# Fitting a helical minibinder to a bacterial DUF86 protein

A largely nonpolar site poses a problem of shape: its side chains must be covered closely, without crowding them or burying polar groups that have no partner. This site, on a bacterial DUF86 domain-containing protein, combines aliphatic and aromatic helical surfaces with histidines and a few charges.

Target sequence: MSIRRDSSFLNDILEAARKIEAIVATTSEQSFLNDGILQAAVLHHLTVIGEAINRLSPSVRDGHPEVPWHQIVSVRNRIVHAYFDLDWQILWVAAADEVPVLRRQISGILETDFPE

Starting binder, 73 residues: SKEEIIEMLEEALEDLRRMVDDEPSDELISAVVRFHTIILNEFKESEDLNVEDLEKFKEFFLKLYREIRRKSQ

In silico complex, binder last:
């Protein structure tokens, strides 16, 4: 039961990560820091990622400790509760540099643990 | 009042939702609408609703709302 639900949550993470990568590919750090529409769109997809991680079975997270699960969820919690105090330069680095790594990690989990 | 702020924000979000319906391929505006809907729902369901934070959310969202409306022309 949880195996099929976990693969759905993992695919949600992949899709949201690809959306962030697409946004990053259309802009620059300086443009992102000055564009509230791009900022809000990236925040949405980061929120989707964090929610999906919270719904994963602990066994999936425990089986892949290389992924910074707790750090990612912490970002989502800050977004929902205090986004007007966010450090946009830090969020840009996460979106541009860390999200592509996460996408590849999640794709690998799907191939290994949920080969379909 | 908190109810008046929430109602105004819901009206502005519904206006943006209509724009998304007219331009369904605009994924950026759709994401903006979904994000702020999530935040507004958190305020509506919170028993510890902080009116100061709701005012900050209102100011932040309305600035963005006006920019979206301006650019849509």
């Amino acid at each position: 039961m949880s195996i099929r639900r976990d693969s759905s949550f993992l695919n949600d993470i992949l899709e949201a990560a690809r959306k962030i990568e697409a946004i990053v590919a259309t802009t620059s750090e300086q443009s992102f820091l000055n564009d509230g529409i791009l900022q809000a769109a990236v925040l949405h997809h980061l929120t989707v990622i964090g929610e999906a991680i919270n719904r994963l079975s602990p066994s999936v997270r425990d089986g892949h400790p290389e992924v910074p699960w707790h750090q990612i969820v912490s970002v989502r919690n800050r977004i929902v509760h205090a986004y007007f105090d966010l450090d946009w330069q830090i969020l840009w680095v996460a979106a541009a540099d860390e999200v592509p790594v996460l996408r590849r990690q999640i794709s690998g989990i799907l191939e290994t643990d949920f080969p379909e | 009042s908190k109810e008046e702020i929430i109602e105004m924000l819901e009206e502005a979000l519904e206006d943006l939702r209509r724009m998304v319906d007219d331009e369904p391929s605009d994924e950026l505006i759709s994401a903006v609408v979904r994000f702020h809907t999530i935040i507004l729902n958190e305020f509506k369901e919170s028993e510890d609703l902080n009116v100061e934070d709701l005012e900050k959310f209102k100011e932040f969202f309305l600035k963005l709302y006006r920019e979206i409306r301006r650019k849509s022309q």

The binder meets the target through its second and third helices. Every structure and verdict on binding here is computed rather than measured. Each variant is made from, and compared with, the best design so far, and all mutations are in the binder.

## 1. Position 56

With p.Lys56Tyr, predicted affinity falls. In helix 3, lysine lies against target Phe84, and tyrosine does the same. Pairing aromatic rings might seem attractive, but the contact already exists, and its persistence leaves the decline unexplained. Lys56 stays.

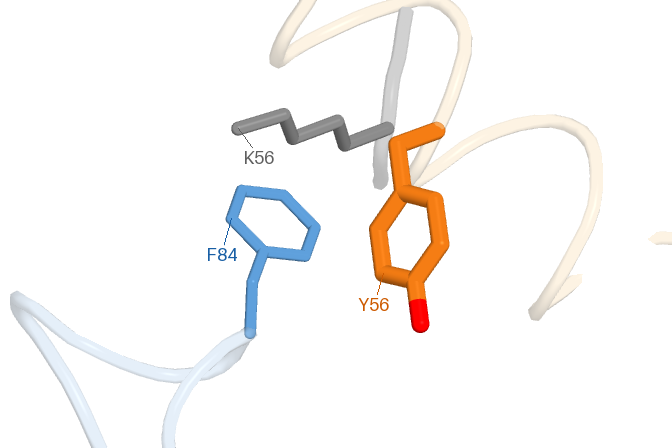
The p.Lys56Tyr mutation beside target Phe84, with the old side chain gray, the new one orange and target residues blue. Throughout, dashed lines are the polar contacts of just the one model drawn; the text counts only contacts that most of the models share.

## 2. Position 32

The mutation p.Val32Ala leaves predicted affinity about level. In helix 2, valine touches target Ile37 and Ala40, whereas alanine reaches only Ile37. Binder Phe35 picks up Ala40, perhaps compensating for the lost methyl groups. The mutation is not kept.

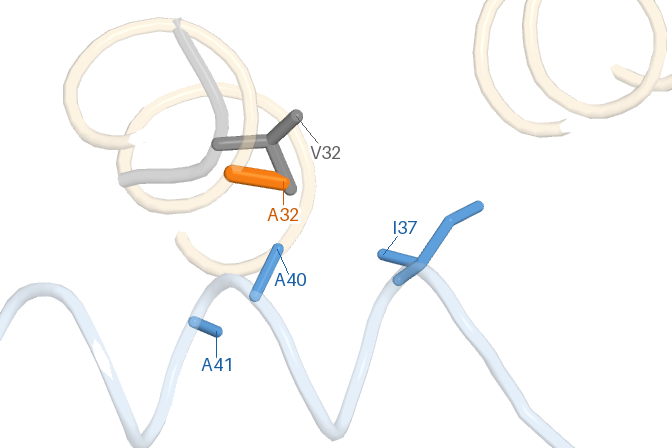
The p.Val32Ala mutation with target Ile37, Ala40 and Ala41.

## 3. Positions 39, 64 and 71

Together, p.Ile39Gln, p.Leu64Val and p.Lys71Leu make little difference in silico. In helix 2, Gln39 replaces a nonpolar contact with target Val80 by a hydrogen bond to its backbone. In helix 3, Val64 preserves contact with target Gly36 and Ile37, while Leu71, like lysine, only grazes Ile37. Small effects could be cancelling, and the set is not adopted.

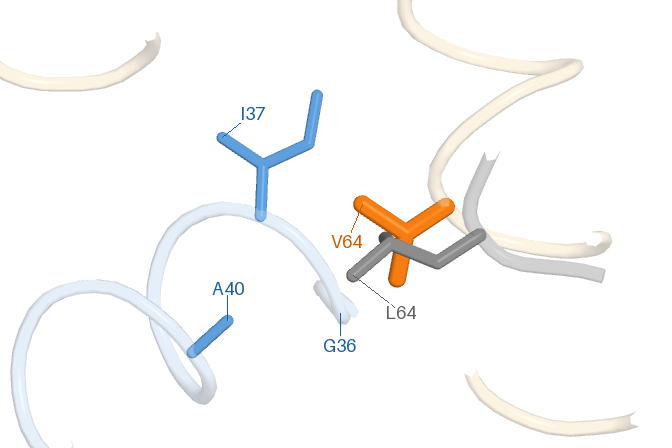
The p.Leu64Val mutation with target Gly36, Ile37 and Ala40.

## 4. Position 27

The p.Glu27Tyr variant is less likely to bind, by the model. Glutamate in helix 2 forms a salt bridge with target Lys19. Uncharged tyrosine gives this up and merely brushes target Ile23. A new hydrogen bond from binder His36 to target Tyr83 apparently cannot make up the loss, so Glu27 remains.

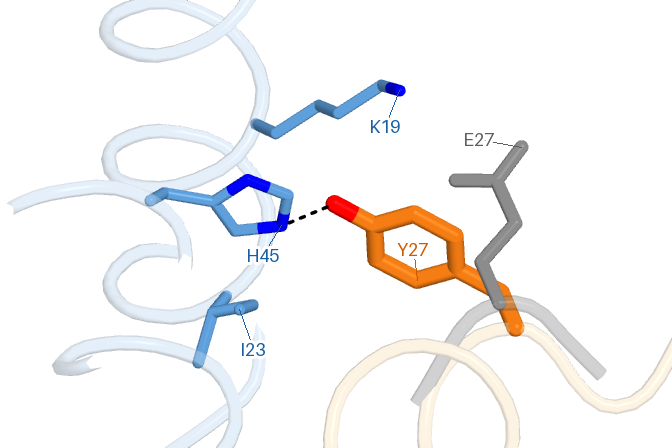
The p.Glu27Tyr mutation with target Lys19, Ile23 and His45.

## 5. Position 53

Modelled affinity hardly moves with p.Asp53Val. Both aspartate and valine rest against target Phe84 from helix 3, suggesting that this contact gains little from a more hydrophobic partner. Asp53 is retained.

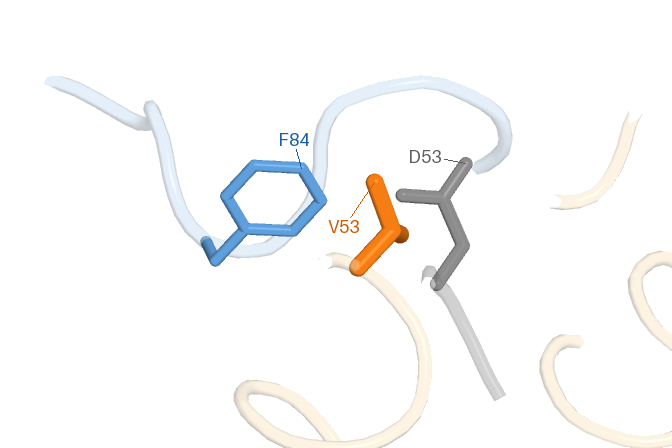
The p.Asp53Val mutation beside target Phe84.

## 6. Position 28

The p.Leu28Val variant performs much like its parent in silico. Leucine in helix 2 spans target Ile23 and Leu38, while the shorter valine keeps only Leu38. Elsewhere, binder Val32 reaches target Ala41 and binder His36 hydrogen-bonds to target Tyr83, possibly balancing the loss. The best design so far is unchanged.

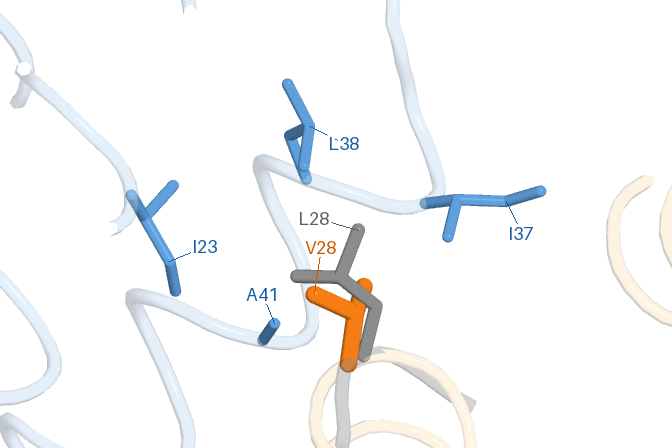
The p.Leu28Val mutation with target Ile23, Ile37, Leu38 and Ala41.

## 7. Position 60

Predicted affinity falls sharply with p.Phe60Met. Phenylalanine in helix 3 sits against target Tyr83, but with methionine the model cannot place the binder with confidence. A flat, rigid ring may provide support that a flexible chain cannot, though no reliable structure shows how. Phe60 stays.

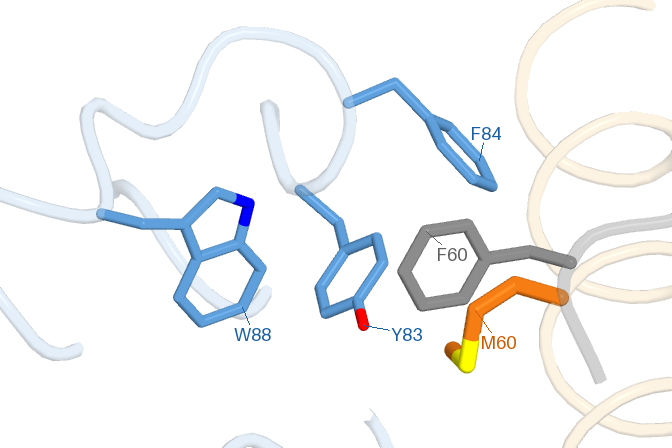
The p.Phe60Met mutation with target Tyr83, Phe84 and Trp88.

## 8. Position 71

The mutation p.Lys71Val is expected to reduce affinity, and is discarded. Lysine in helix 3 just reaches target Ile37, and valine makes no consistent contact. So faint a contact explains little. Valine's poorer helix propensity may matter, since helix-friendly leucine was tolerated in variant 3, albeit alongside other mutations.

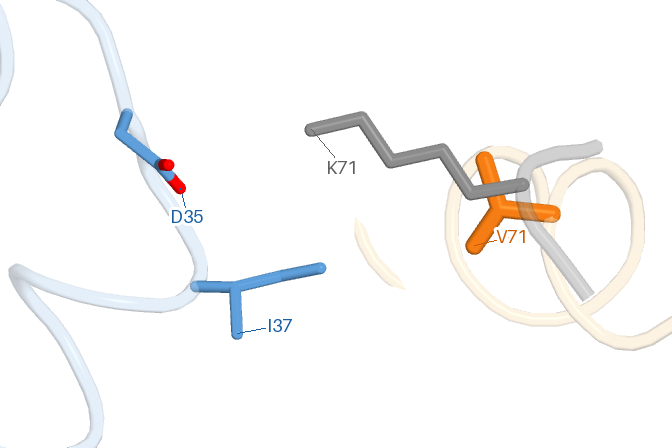
The p.Lys71Val mutation with target Asp35 and Ile37.

## 9. Position 64

With p.Leu64His, the binder is far less likely to bind, by the model. Leucine in helix 3 covers target Gly36 and Ile37, whereas the histidine variant has no dependable binding arrangement. A polar ring probably suits this close, nonpolar surface poorly. Leu64 is kept.

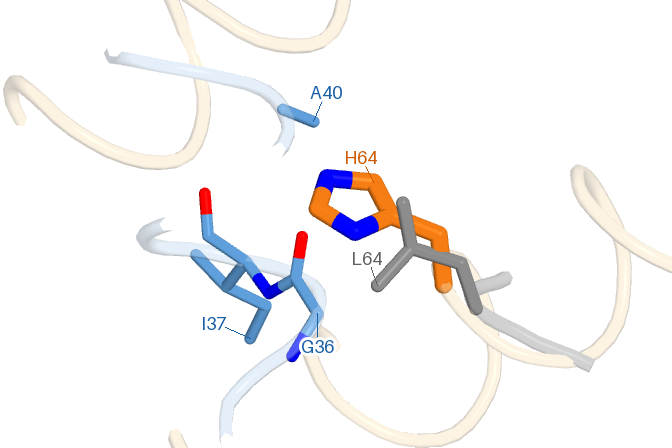
The p.Leu64His variant laid onto the earlier design's pose, with target Gly36, Ile37 and Ala40.

## 10. Position 27

The p.Glu27Trp variant underperforms in silico. Tryptophan lies across target Lys19 and Ile23 but cannot reproduce glutamate's salt bridge. Both aromatic replacements lower predicted affinity, which suggests that charge pairing is worth more here than added surface. Glu27 stays.

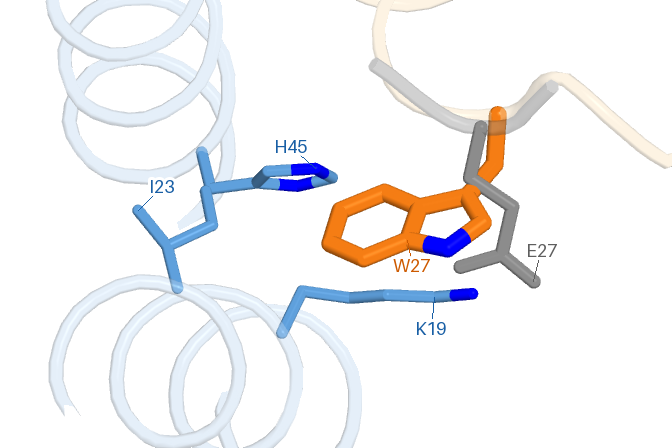
The p.Glu27Trp mutation with target Lys19, Ile23 and His45.

## 11. Positions 35, 57 and 64

Combining p.Phe35Met, p.Phe57Leu and p.Leu64Ile leaves computed affinity roughly unchanged. In helix 2, Met35 retains target Leu43, His44 and Ile79, trading Tyr83 for Thr47. In helix 3, Leu57 keeps target Tyr83 and adds Phe84, while Ile64 holds Gly36 but loses Ile37. These hydrophobic exchanges seem to redistribute packing without improving it, and none is carried forward.

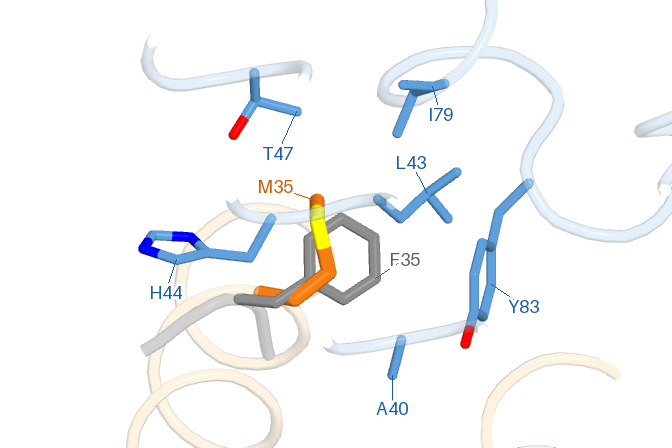
The p.Phe35Met mutation with target Ala40, Leu43, His44, Thr47, Ile79 and Tyr83.

## 12. Positions 32, 39 and 42

With p.Val32Ala, p.Ile39Gln and p.Glu42Ile, all in helix 2, predicted affinity rises. Ala32 preserves valine's contacts with target Ile37 and Ala40. Gln39 still touches target Val80 and adds a hydrogen bond to its backbone, while Ile42 replaces a charged neighbor of Val80 with a nonpolar one.

Binder Phe60 also gains target Gln39, Ala40 and Leu43, hinting at closer seating. No mutation can take sole credit, and p.Val32Ala alone was neutral. All three enter the best design so far.

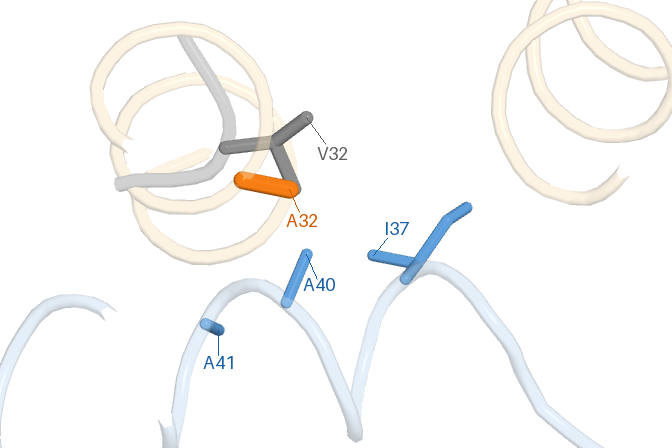
The p.Val32Ala mutation with target Ile37, Ala40 and Ala41.

## 13. Position 28

In this background, p.Leu28Val is expected to enhance affinity, and it is adopted. Valine keeps target Ile23 and releases Leu38, while binder Ala32 gains target Ala41. The same mutation was neutral in variant 6, so a shorter side chain may help helix 2 settle only once other positions have changed.

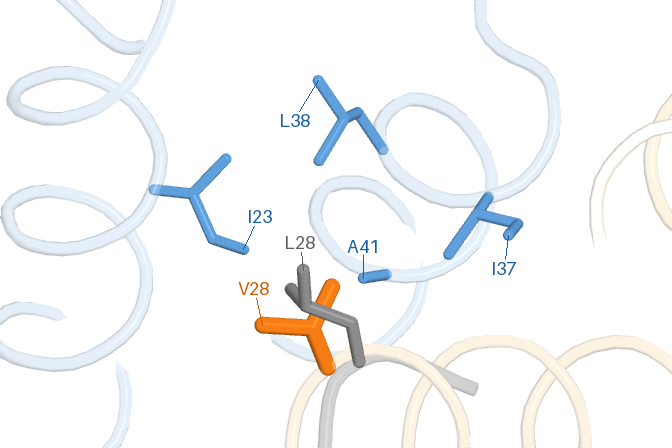
The p.Leu28Val mutation with target Ile23, Ile37, Leu38 and Ala41.

## 14. Positions 35, 57 and 60

The combination of p.Phe35Tyr, p.Phe57Leu and p.Phe60Ile underperforms badly in silico. Tyr35 keeps phenylalanine's partners, adds target Tyr83 and hydrogen-bonds to the target Ile79 backbone. However, Leu57 loses both packing and a backbone hydrogen bond with target Tyr83, shifting to Phe84. Ile60 touches Tyr83 and Phe84 but abandons target Gln39, Ala40, Leu43 and Trp88.

Given variant 7, losing Phe60 is a plausible cause, though it is not isolated here. The set is dropped.

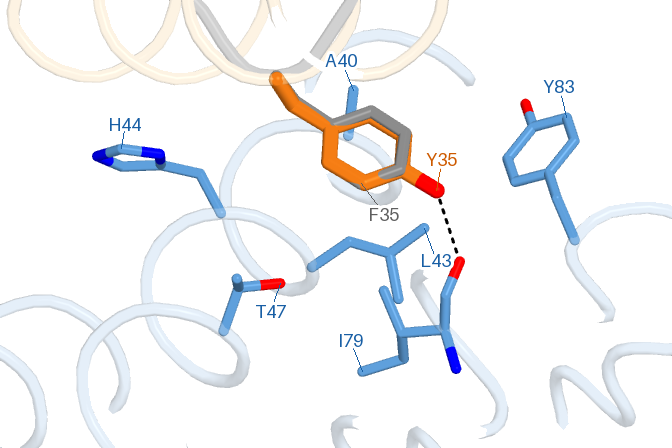
The p.Phe35Tyr mutation with target Ala40, Leu43, His44, Thr47, Ile79 and Tyr83.

## 15. Position 39

Predicted affinity falls steeply with p.Gln39Phe. The ring contacts target Val80 and Tyr83 but cannot supply glutamine's hydrogen bond to the Val80 backbone. Binder Ile29, Ala32 and Asp53 also lose contacts, suggesting that its bulk shifts the interface. The binder keeps Gln39.

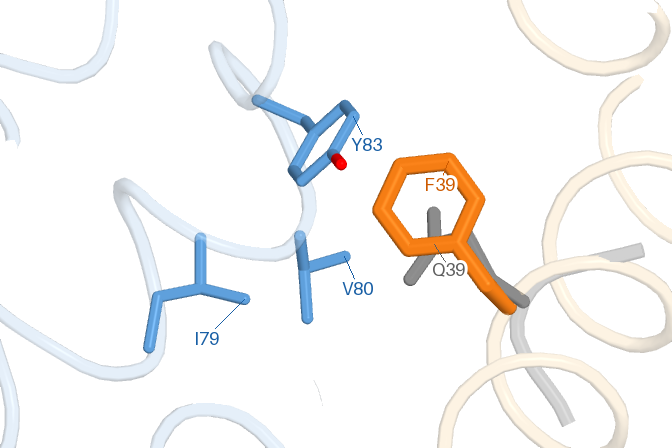
The p.Gln39Phe mutation with target Ile79, Val80 and Tyr83.

## 16. Positions 43, 57 and 60

A variant carrying p.Phe43Trp, p.Phe57Leu and p.Phe60Tyr is much less likely to bind, by the model. In helix 2, residue 43 switches from target Tyr83 to Phe84. Leu57 still touches Tyr83 but loses the backbone hydrogen bond, and Tyr60 retains only Tyr83 of phenylalanine's partners. Its hydroxyl may fit poorly there, although the other mutations could share the blame. None is kept.

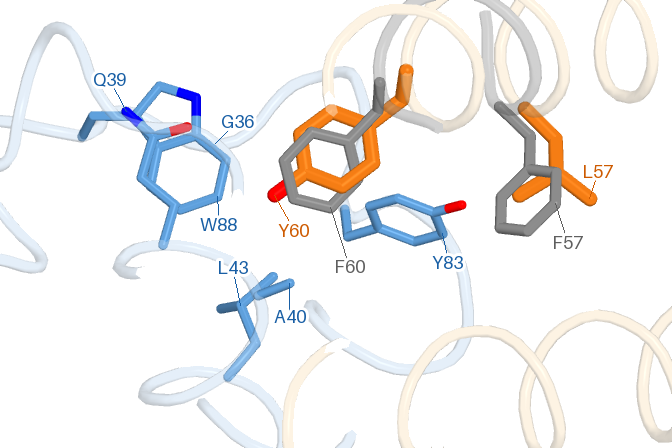
The p.Phe60Tyr and p.Phe57Leu mutations with target Gly36, Gln39, Ala40, Leu43, Tyr83 and Trp88.

## 17. Position 64

On its own, p.Leu64Val outperforms the best design so far in silico. Leucine here touches only target Ile37, whereas valine also meets Gly36, and binder Glu67 gains hydrogen bonds to the backbone of both. Some contacts elsewhere lapse, but the shorter side chain may let helix 3 approach more closely. Valine brought no net gain amid the other mutations of variant 3, so context probably matters. The mutation is kept.

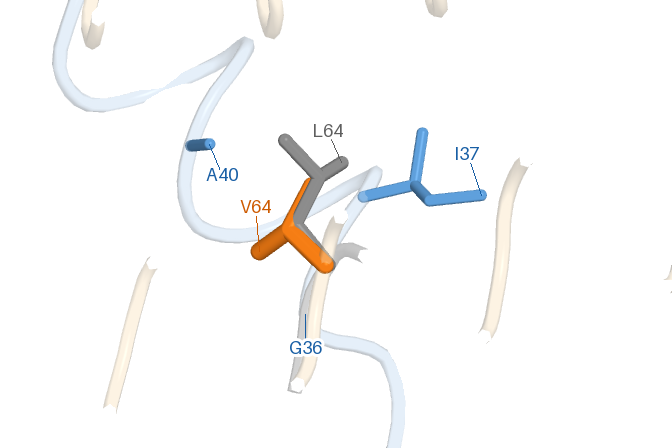
The p.Leu64Val mutation with target Gly36, Ile37 and Ala40.

## The final design

Variant 17 is the overall best, carrying p.Leu28Val, p.Val32Ala, p.Ile39Gln, p.Glu42Ile and p.Leu64Val. It far outperforms the starting binder in silico, and its interface is predicted with confidence.

Final binder: SKEEIIEMLEEALEDLRRMVDDEPSDEVISAAVRFHTIQLNIFKESEDLNVEDLEKFKEFFLKVYREIRRKSQ

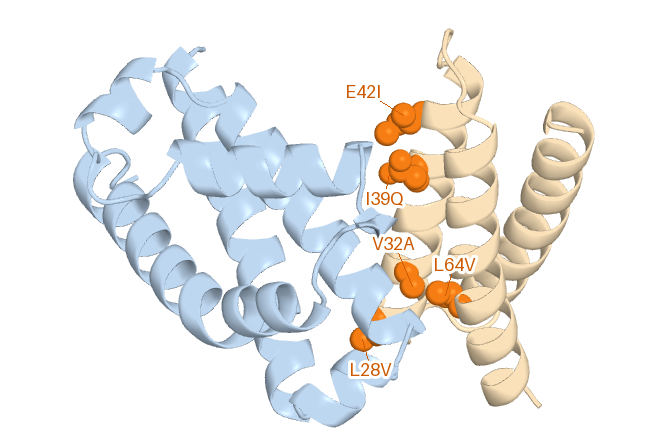
The final complex, with the target pale blue, the binder pale orange and side chains that differ from the start as orange spheres.

## What this target wants from a binder

The predictions favor a hydrophobic center built on binder Phe60, against target Ala40, Tyr83 and Trp88, and binder Phe35, against target Ala40, Leu43, His44, Ile79 and Tyr83. Every variant replacing Phe60 suffers a large predicted loss, whereas Met35 and Leu57 are tolerated in one combination.

Around target Ile23, Gly36, Ile37 and Ala40, the model prefers compact nonpolar side chains in combination: binder Val28, Ala32 and Val64. Polar groups are favored where they have partners, with binder Glu27 pairing with target Lys19, binder Gln39 with the target Val80 backbone, and binder Glu67 with the target Gly36 and Ile37 backbone. Ile42 belongs to a favorable set but makes no clear final contact.

The predictions argue against aromatic replacements at binder positions 27, 39 and 56, histidine at 64 and valine at 71. They favor close fit and matched polar groups over extra bulk.